# Design review: a nanobody against MLP328

The binder covers a strand near the N-terminus of MLP-like protein 328 (MLP328) from Arabidopsis thaliana, along with parts of neighbouring strands, a loop and a helix. This surface offers exposed backbone, hydrophobic side chains and scattered charges.

Target sequence: MATSGTYVTEVPLKGSAEKHYKRWRSENHLFPDAIGHHIQGVTIHDGEWDSHGAIKIWNYTCDGKPEVFKERREIDDENMAVTFRGLEGHVMEQLKVYDVIFQFIQKSPDDIICKITMIWEKQNDDMPEPSNYMKFVKSLAADMDDHVLKA

Starting nanobody (VHH): AVQLQASGGGFVQPGGSLRLSCAASGFTFSDYAMGWFRQAPGKEREFVSAISWSGDSTYYADSVKGRFTISRDNSKNTVYLQMNSLRAEDTATYYCAADEWITWSTPKEYDYWGQGTQVTVSS

Predicted starting complex, target first:
């Protein structure tokens, strides 16, 4: 029996929600220089860096293993949220649904949270839940924190 | 050793209220999401409510929305469930649980579980 679920967590960050959002929304080309031990490359498959509906390909290392991931993004400027909808990649061998939402929320002048929502469905009952990918995306948000203010 | 100690259950008439508490020890409470689950005799354990580590995100099963409120006090290492407008179908053992993130939509093993507290709603 296939199973599905949703994970939700929060990562505390510093600075401006708008600048953090801009990094995830529009500036993914800066990820390899900032957090290169996680993300080795990001390329545009379709659209522009800042386009709603753009398709991008990510080359990354998760649990010591290089992987590739292709996503279509949805942009929600009103809520400072970007959704990466999984299309293809190593993660899609484990999951038939894999959507990750990053929302940036200003809590005080210098404190923000990144709310991460992961919506998933396994390919089949034998596949593990995607806890490793949730840990990975949490680490991306946490490690990008120091590099947003340097832009 | 990790402990989650749930309390505050009891007997109540339909329409009444109860407040459950779950005191935590043995881990860094402010790093964990907290959840409430319940199990009636002969039924599977079901999700009731969950709250993020910061308290900013809360989630409820449809059957309890508008009647139950989850909250937490990180200074007291305690999560609460305020249960209003109680109904006979709310009768169950209520369990608190802790995990790195919130989940509700599949059978899920939270990292830590409490022993539960009984809530009985009857005339």
């Amino acid at each position: 029996m296939a199973t599905s679920g949703t994970y939700v967590t929060e990562v505390p960050l510093k600075g401006s929600a708008e600048k953090h959002y801009k990094r995830w929304r529009s500036e993914n080309h800066l990820f390899p220089d900032a957090i290169g031990h996680h993300i080795q490359g990001v390329t545009i498959h379709d659209g522009e860096w800042d386009s709603h509906g753009a398709i991008k390909i990510w080359n990354y290392t998760c649990d010591g293993k290089p992987e590739v991931f292709k996503e279509r993004r949805e942009i929600d400027d009103e809520n400072m949220a970007v959704t990466f909808r999984g299309l293809e990649g190593h993660v899609m061998e484990q999951l038939k649904v894999y959507d990750v939402i990053f929302q940036f929320i200003q809590k005080s002048p210098d404190d923000i949270i990144c709310k991460i929502t992961m919506i998933w469905e396994k390919q089949n009952d034998d596949m593990p839940e995607p806890s490793n990918y949730m840990k990975f995306v949490k680490s991306l948000a946490a490690d990008m924190d120091d590099h947003v203010l340097k832009a | 050793a990790v402990q989650l100690q749930a309390s505050g259950g009891g007997f109540v008439q339909p329409g009444g209220s109860l407040r459950l508490s779950c005191a935590a020890s043995g881990f860094t409470f402010s790093d964990y999401a907290m959840g409430w689950f319940r199990q009636a005799p002969g039924k599977e354990r079901e999700f009731v409510s969950a709250i993020s580590w910061s308290g900013d995100s809360t989630y409820y099963a449809d059957s309890v929305k508008g009647r139950f409120t989850i909250s937490r006090d990180n200074s007291k290492n305690t999560v609460y469930l305020q249960m209003n407008s109680l109904r006979a179908e709310d009768t169950a053992t209520y369990y608190c649980a802790a995990d790195e993130w919130i989940t509700w939509s599949t059978p899920k093993e939270y990292d830590y579980w409490g022993q539960g507290t009984q809530v009985t709603v009857s005339s």

Numbering is sequential along each chain, rather than by an antibody scheme. At the start, the binder's CDR2 surrounds target E10, while CDR3 runs along target G5 to T9 and reaches the helix. All structures and binding changes are computed rather than measured, reflecting how a structure prediction model rates each variant's interface. Each round modifies the best design so far, called the parent sequence.

## Round 1: D31->E/W101->Y/W104->Y

This combination probably weakens the modelled interaction and is not kept. Binder Y101 still touches target Y7, T9 and M134 but loses tryptophan's reach to helix residues S131, K135 and K138. Binder Y104 loses target V8, and position 31 makes no stable contact. The smaller rings may cover too little surface.

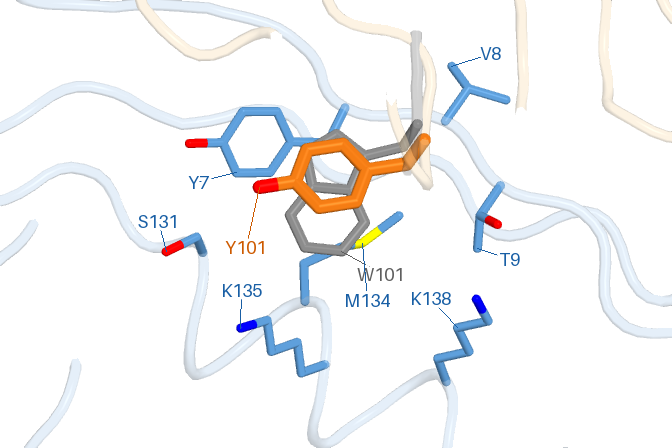
W101->Y, with the old side chain gray, the new one orange and target residues, including Y7, M134 and K138, blue. Each close-up shows one of several predicted models, with close polar atoms joined by dashes; the discussion ignores those that don't recur across predictions.

## Round 2: W104->Y/T106->S

The pair is predicted to be neutral, so the parent sequence stands. Binder Y104 gains a backbone hydrogen bond with target T6 as binder T103 loses its bond there, and packing against target V8 passes from binder position 104 to I102. These exchanges may roughly cancel.

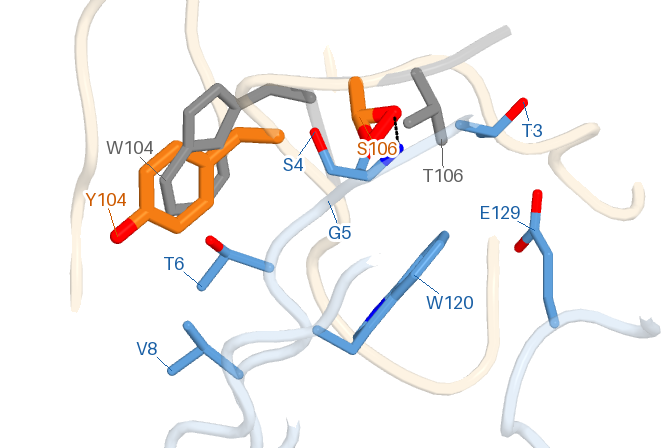
W104->Y/T106->S beside target S4, T6, V8 and E129.

## Round 3: T106->S

Predicted affinity rises, and the substitution is carried forward. Where threonine only grazes the target, serine hydrogen-bonds to target E129, and the backbone of binder E100 gains a bond to target T9. These polar contacts plausibly explain the gain, which W104->Y appears to offset in round 2.

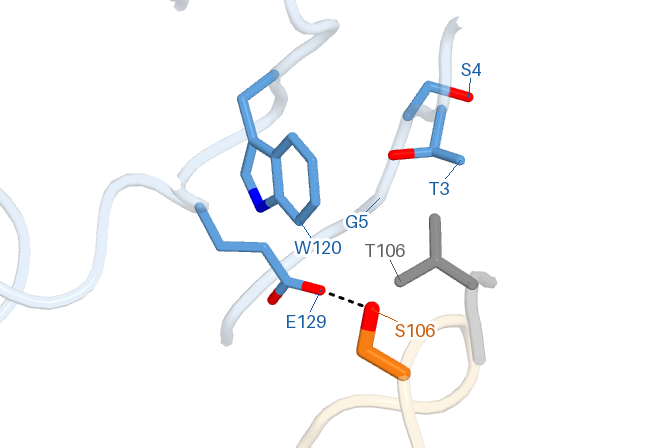
T106->S near target S4, W120 and E129.

## Round 4: D31->Y/W104->Y/S106->T

The variant scores below the parent sequence and is dropped. Binder position 106 loses its hydrogen bond to target E129, a possible cause. Binder Y104 again bonds to target T6 in place of binder T103, while Y31 finds no lasting partner.

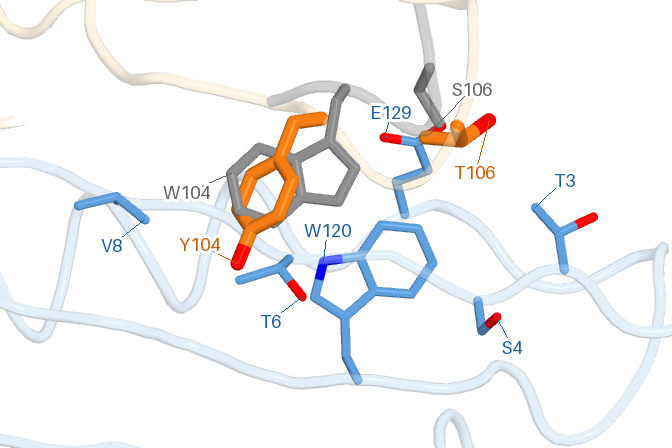
W104->Y/S106->T with target T6, V8 and E129.

## Round 5: T103->R/W104->Y/S106->T

This set is predicted to be deleterious and is not adopted. Binder R103 forms a salt bridge with target E129 but gives up threonine's hydrogen bond to target T6. Both bonds gained in round 3 also disappear, so arginine's own effect cannot be separated from the other changes.

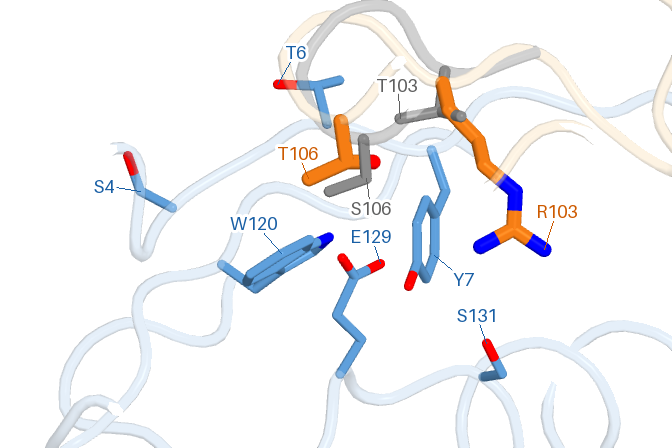
T103->R/S106->T among target T6, Y7, W120 and E129.

## Round 6: I102->V/W104->Y/S106->T

Predicted affinity holds about level, leaving the parent sequence in place. Binder V102 keeps the backbone hydrogen bond with target V8 and adds packing against it, while hydrogen bonds to target T6, T9 and E129 are lost. The contacts do not explain why these losses are tolerated.

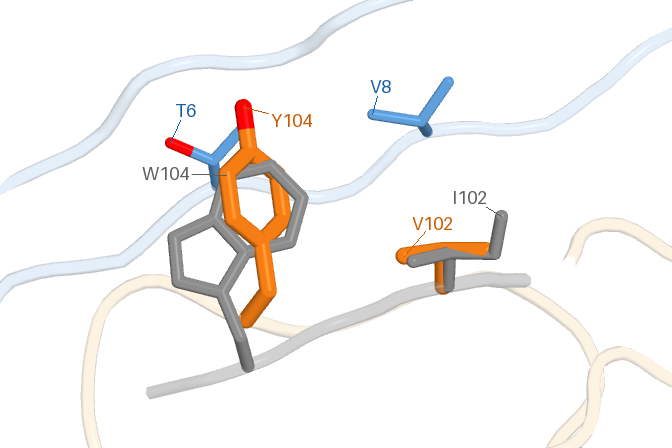
I102->V/W104->Y against target T6 and V8.

## Round 7: A50->T/W104->Y/S106->T

The design underperforms in silico and is set aside. Neither alanine nor threonine at binder position 50 engages the target consistently. Binder T106 rests against target A2 instead of bonding to E129, and binder E100 loses its bond to target T9. Undoing the contacts from round 3 may account for the decline.

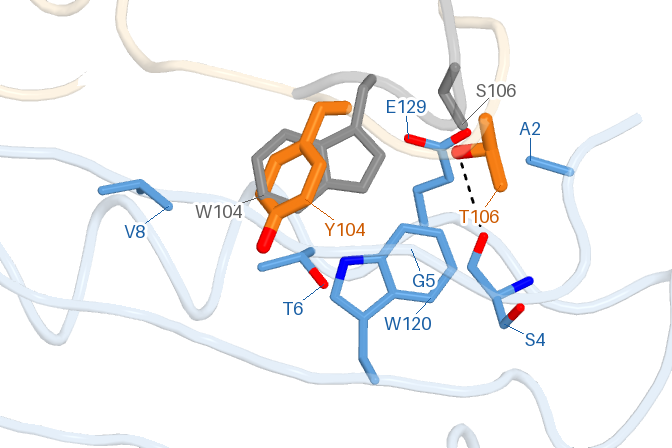
W104->Y/S106->T near target A2, T6, V8 and E129.

## Round 8: A33->V/W104->Y/S106->T

Predicted affinity falls sharply, and the variant is discarded. The binder cannot be placed reliably, so there are no new contacts to interpret. Because the other two substitutions appear earlier without such a collapse, suspicion falls on V33. Binder A33 has no stable target contact, but a branched replacement might disturb the packing of the binding loops.

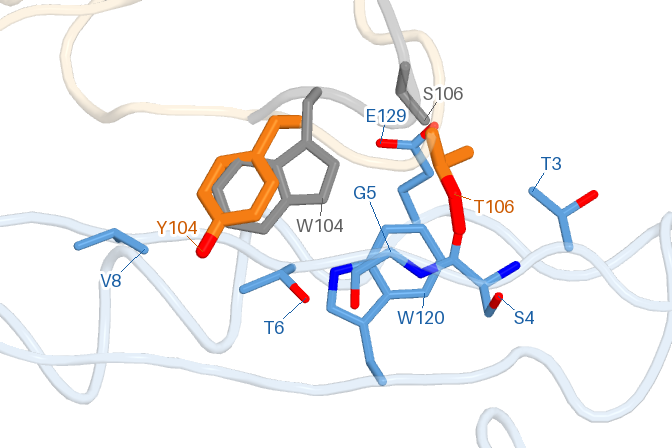
W104->Y/S106->T shown with target T6, V8, W120 and E129.

## Round 9: W104->Y/S105->G/S106->T

The modelled interaction gets stronger, and all three substitutions enter the parent sequence. Binder position 105 loses its hydrogen bond to target S4, but binder T106 now bonds to that residue's backbone. Binder Y104 pairs with the backbone of target T6 while retaining contact with V8. Glycine's flexibility may let CDR3 align better with the strand, although it is not tested alone.

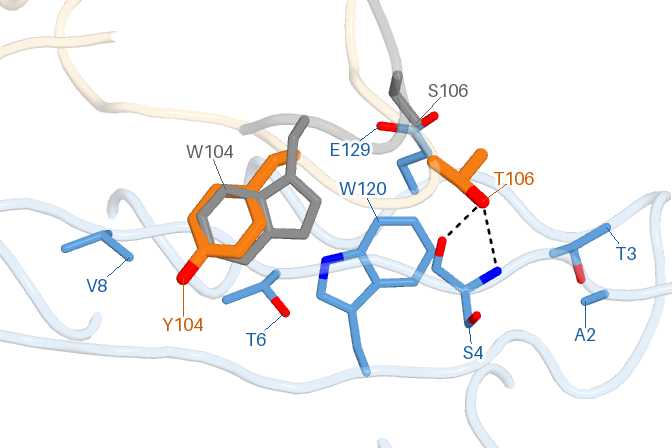
W104->Y/S106->T alongside target S4, T6 and V8.

## Round 10: S57->E/G105->S

The pair scores below the parent sequence and is not retained. Binder E57 gains a salt bridge with target K115 but replaces a hydrogen bond to target E10 with a nearby like charge. With serine back at binder position 105, T106 loses its bonds to target S4. Either charge repulsion or a less flexible loop could be responsible.

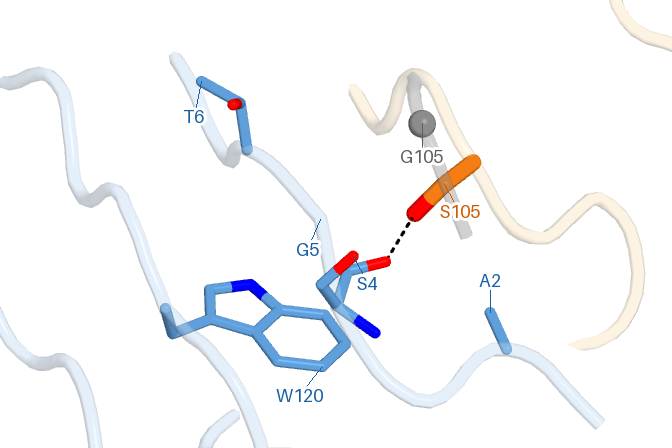
G105->S beside target S4, G5 and T6.

## Round 11: G105->S/K108->R

The modelled interaction gets much weaker, so the parent sequence is unchanged. Binder R108 keeps contact with target Y7 and adds a salt bridge to target E129, yet binder T106 loses its backbone pairing with target S4. Another decline on removing G105 supports a role for glycine, though the contacts do not explain so large a drop.

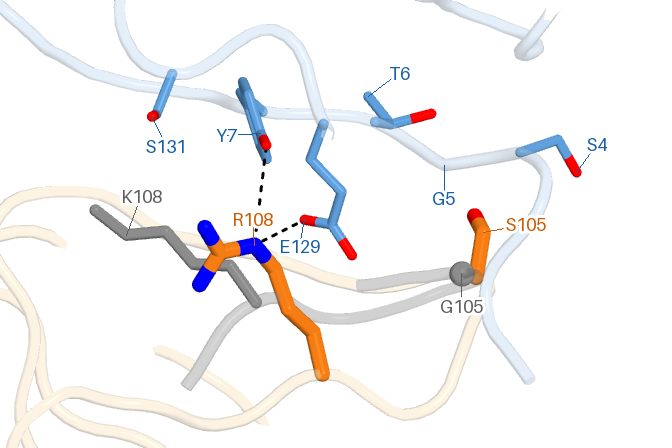
G105->S/K108->R with target S4, T6, Y7 and E129.

## Round 12: D31->E/Y104->L/P107->Y/K108->D

This set is predicted to be beneficial and is carried forward whole. Binder L104 keeps the backbone bond and packing with target T6, so neither needs an aromatic ring. Binder E31, Y107 and D108 make no persistent contacts. Elsewhere, binder W101 regains target K138 and binder I102 packs against target V8, while the bonds to target S4 vanish. Replacing proline may reshape the loop, but no single substitution can be credited.

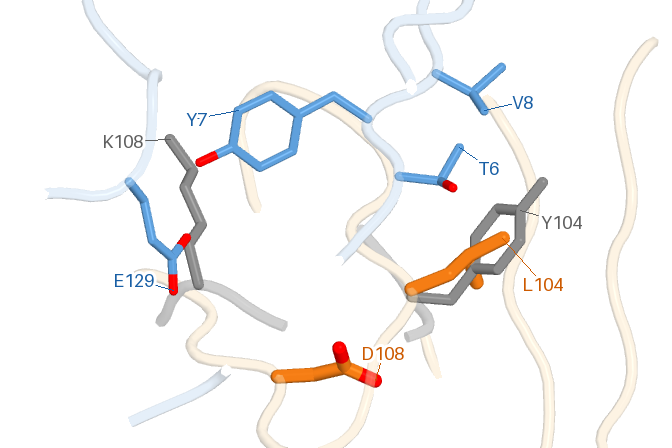
Y104->L/K108->D near target T6, Y7, V8 and E129.

## Round 13: T103->R

The substitution outperforms the parent sequence in silico and is kept. Arginine preserves the packing against target Y7, adds a hydrogen bond to it and forms a salt bridge with target E129. Binder T106 also settles against target W120 and E129.

A long, positive side chain seems to suit this aromatic and acidic patch. Unlike in round 5, threonine has no bond to target T6 left to lose, and binder position 108 is no longer positive. Either difference may matter.

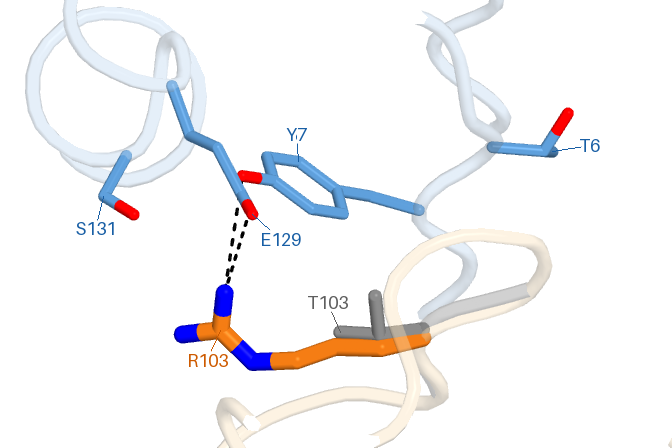
T103->R beside target Y7, E129 and S131.

## Round 14: S57->T/T106->S

Predicted affinity is essentially unchanged, and neither substitution is retained. Binder T57 still hydrogen-bonds to target E10, and binder S106 to target E129. Both swaps preserve a hydroxyl, which may explain the tolerance. Here binder T106 already makes the bond that serine introduces in round 3.

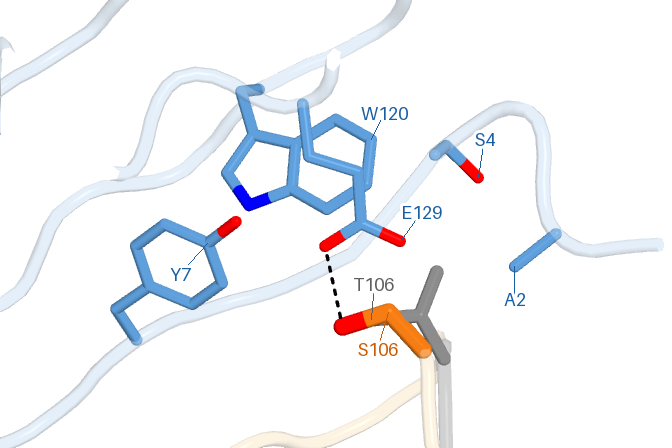
T106->S with target Y7, W120 and E129.

## Round 15: S57->T/E109->Q

The variant scores level with the parent sequence, which stays. Binder T57 maintains the bond to target E10. Binder Q109 packs against target E129, removing a close pair of negative charges, but that relief brings no evident benefit in this combination.

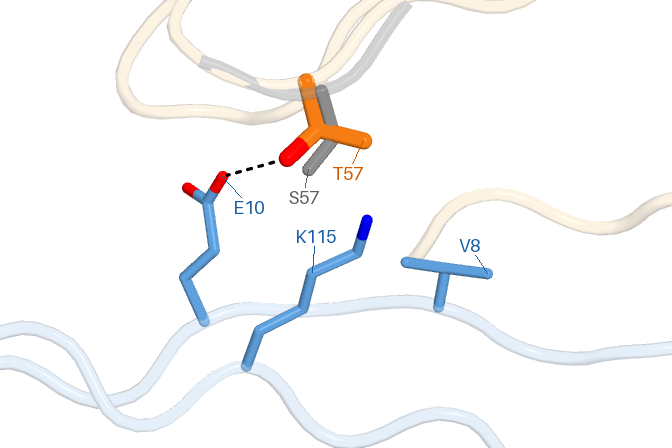
S57->T near target V8, E10 and K115.

## Round 16: S57->N/R103->L/T106->N

Predicted affinity falls, and the set is dropped. Binder N57 bonds to target E10 and K115, and binder N106 preserves threonine's contacts. Binder L103 still lies against target Y7 but cannot supply arginine's hydrogen bond or salt bridge. That loss is the likeliest cause, consistent with round 13.

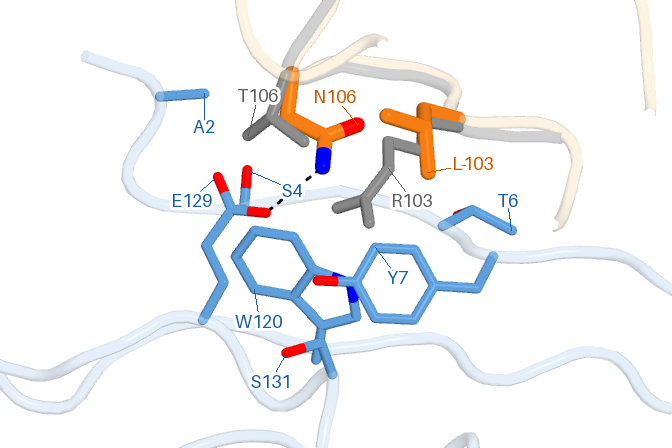
R103->L/T106->N among target Y7, W120 and E129.

## Round 17: E109->Q/D111->E

The pair scores above the parent sequence and replaces it. Binder Q109 only brushes target E129 and no longer presents a like charge, while binder position 111 has no stable contact before or after. Binder W53 gains another hydrogen bond to target E10. Reduced repulsion may help, but round 15 suggests that it is not the whole explanation.

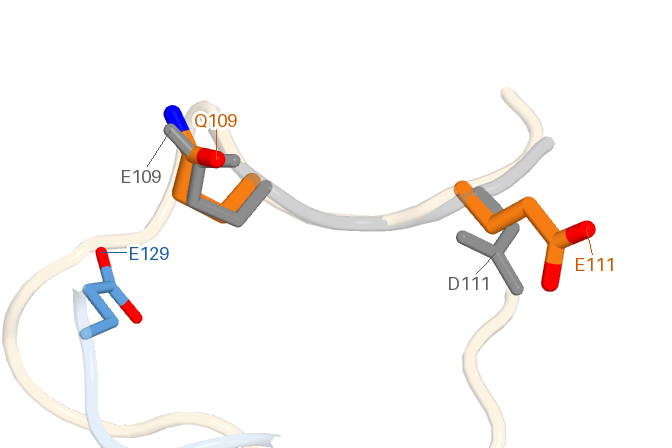
E109->Q/D111->E shown with target E129.

## The resulting design

The best design comes from round 17: AVQLQASGGGFVQPGGSLRLSCAASGFTFSEYAMGWFRQAPGKEREFVSAISWSGDSTYYADSVKGRFTISRDNSKNTVYLQMNSLRAEDTATYYCAADEWIRLGTYDQYEYWGQGTQVTVSS

It carries D31->E/T103->R/W104->L/S105->G/P107->Y/K108->D/E109->Q/D111->E, with position 106 back at threonine. It far outperforms the starting nanobody in silico, and its interface is predicted with confidence.

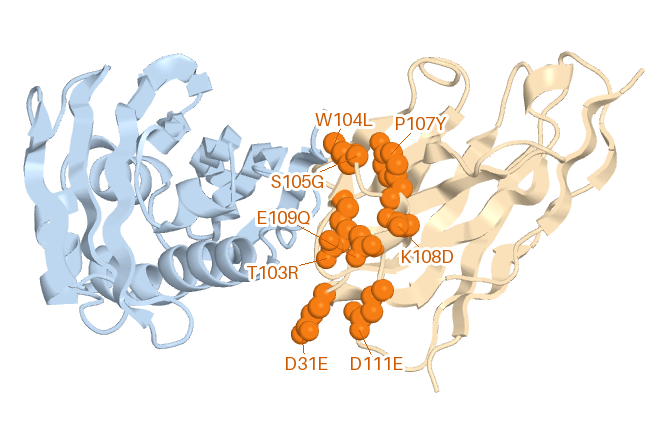
The final complex, with the target pale blue, the binder pale orange and side chains that differ from the start as orange spheres.

## What this target wants from a binder

Along the strand, the predictions favor backbone pairing of binder positions 102 and 104 with target V8 and T6, supported by hydrophobic side chains that need not be aromatic. They appear to favor glycine at binder position 105 and tryptophan at 101, where the large ring spans target Y7 and the helix, though neither is tested alone.

Around target E129, the clearest preference is for arginine at binder position 103, within the remodelled CDR3. A small hydrogen-bonding side chain suits position 106, with the choice of serine or threonine depending on the surrounding loop, and an uncharged residue at 109 may help. In CDR2, binder S52, W53, S54 and S57 hydrogen-bond to target E10, while binder D56 and Y59 engage target K107 and K115, respectively.

The predictions argue against an acidic residue at binder position 57, leucine in place of R103, serine in place of G105 and valine at 33. Each of these cautions is inferred from combined substitutions. An added salt bridge does not ensure higher predicted affinity, since rounds 5, 10 and 11 each gain one while losing hydrogen bonds to the target backbone, and all score lower.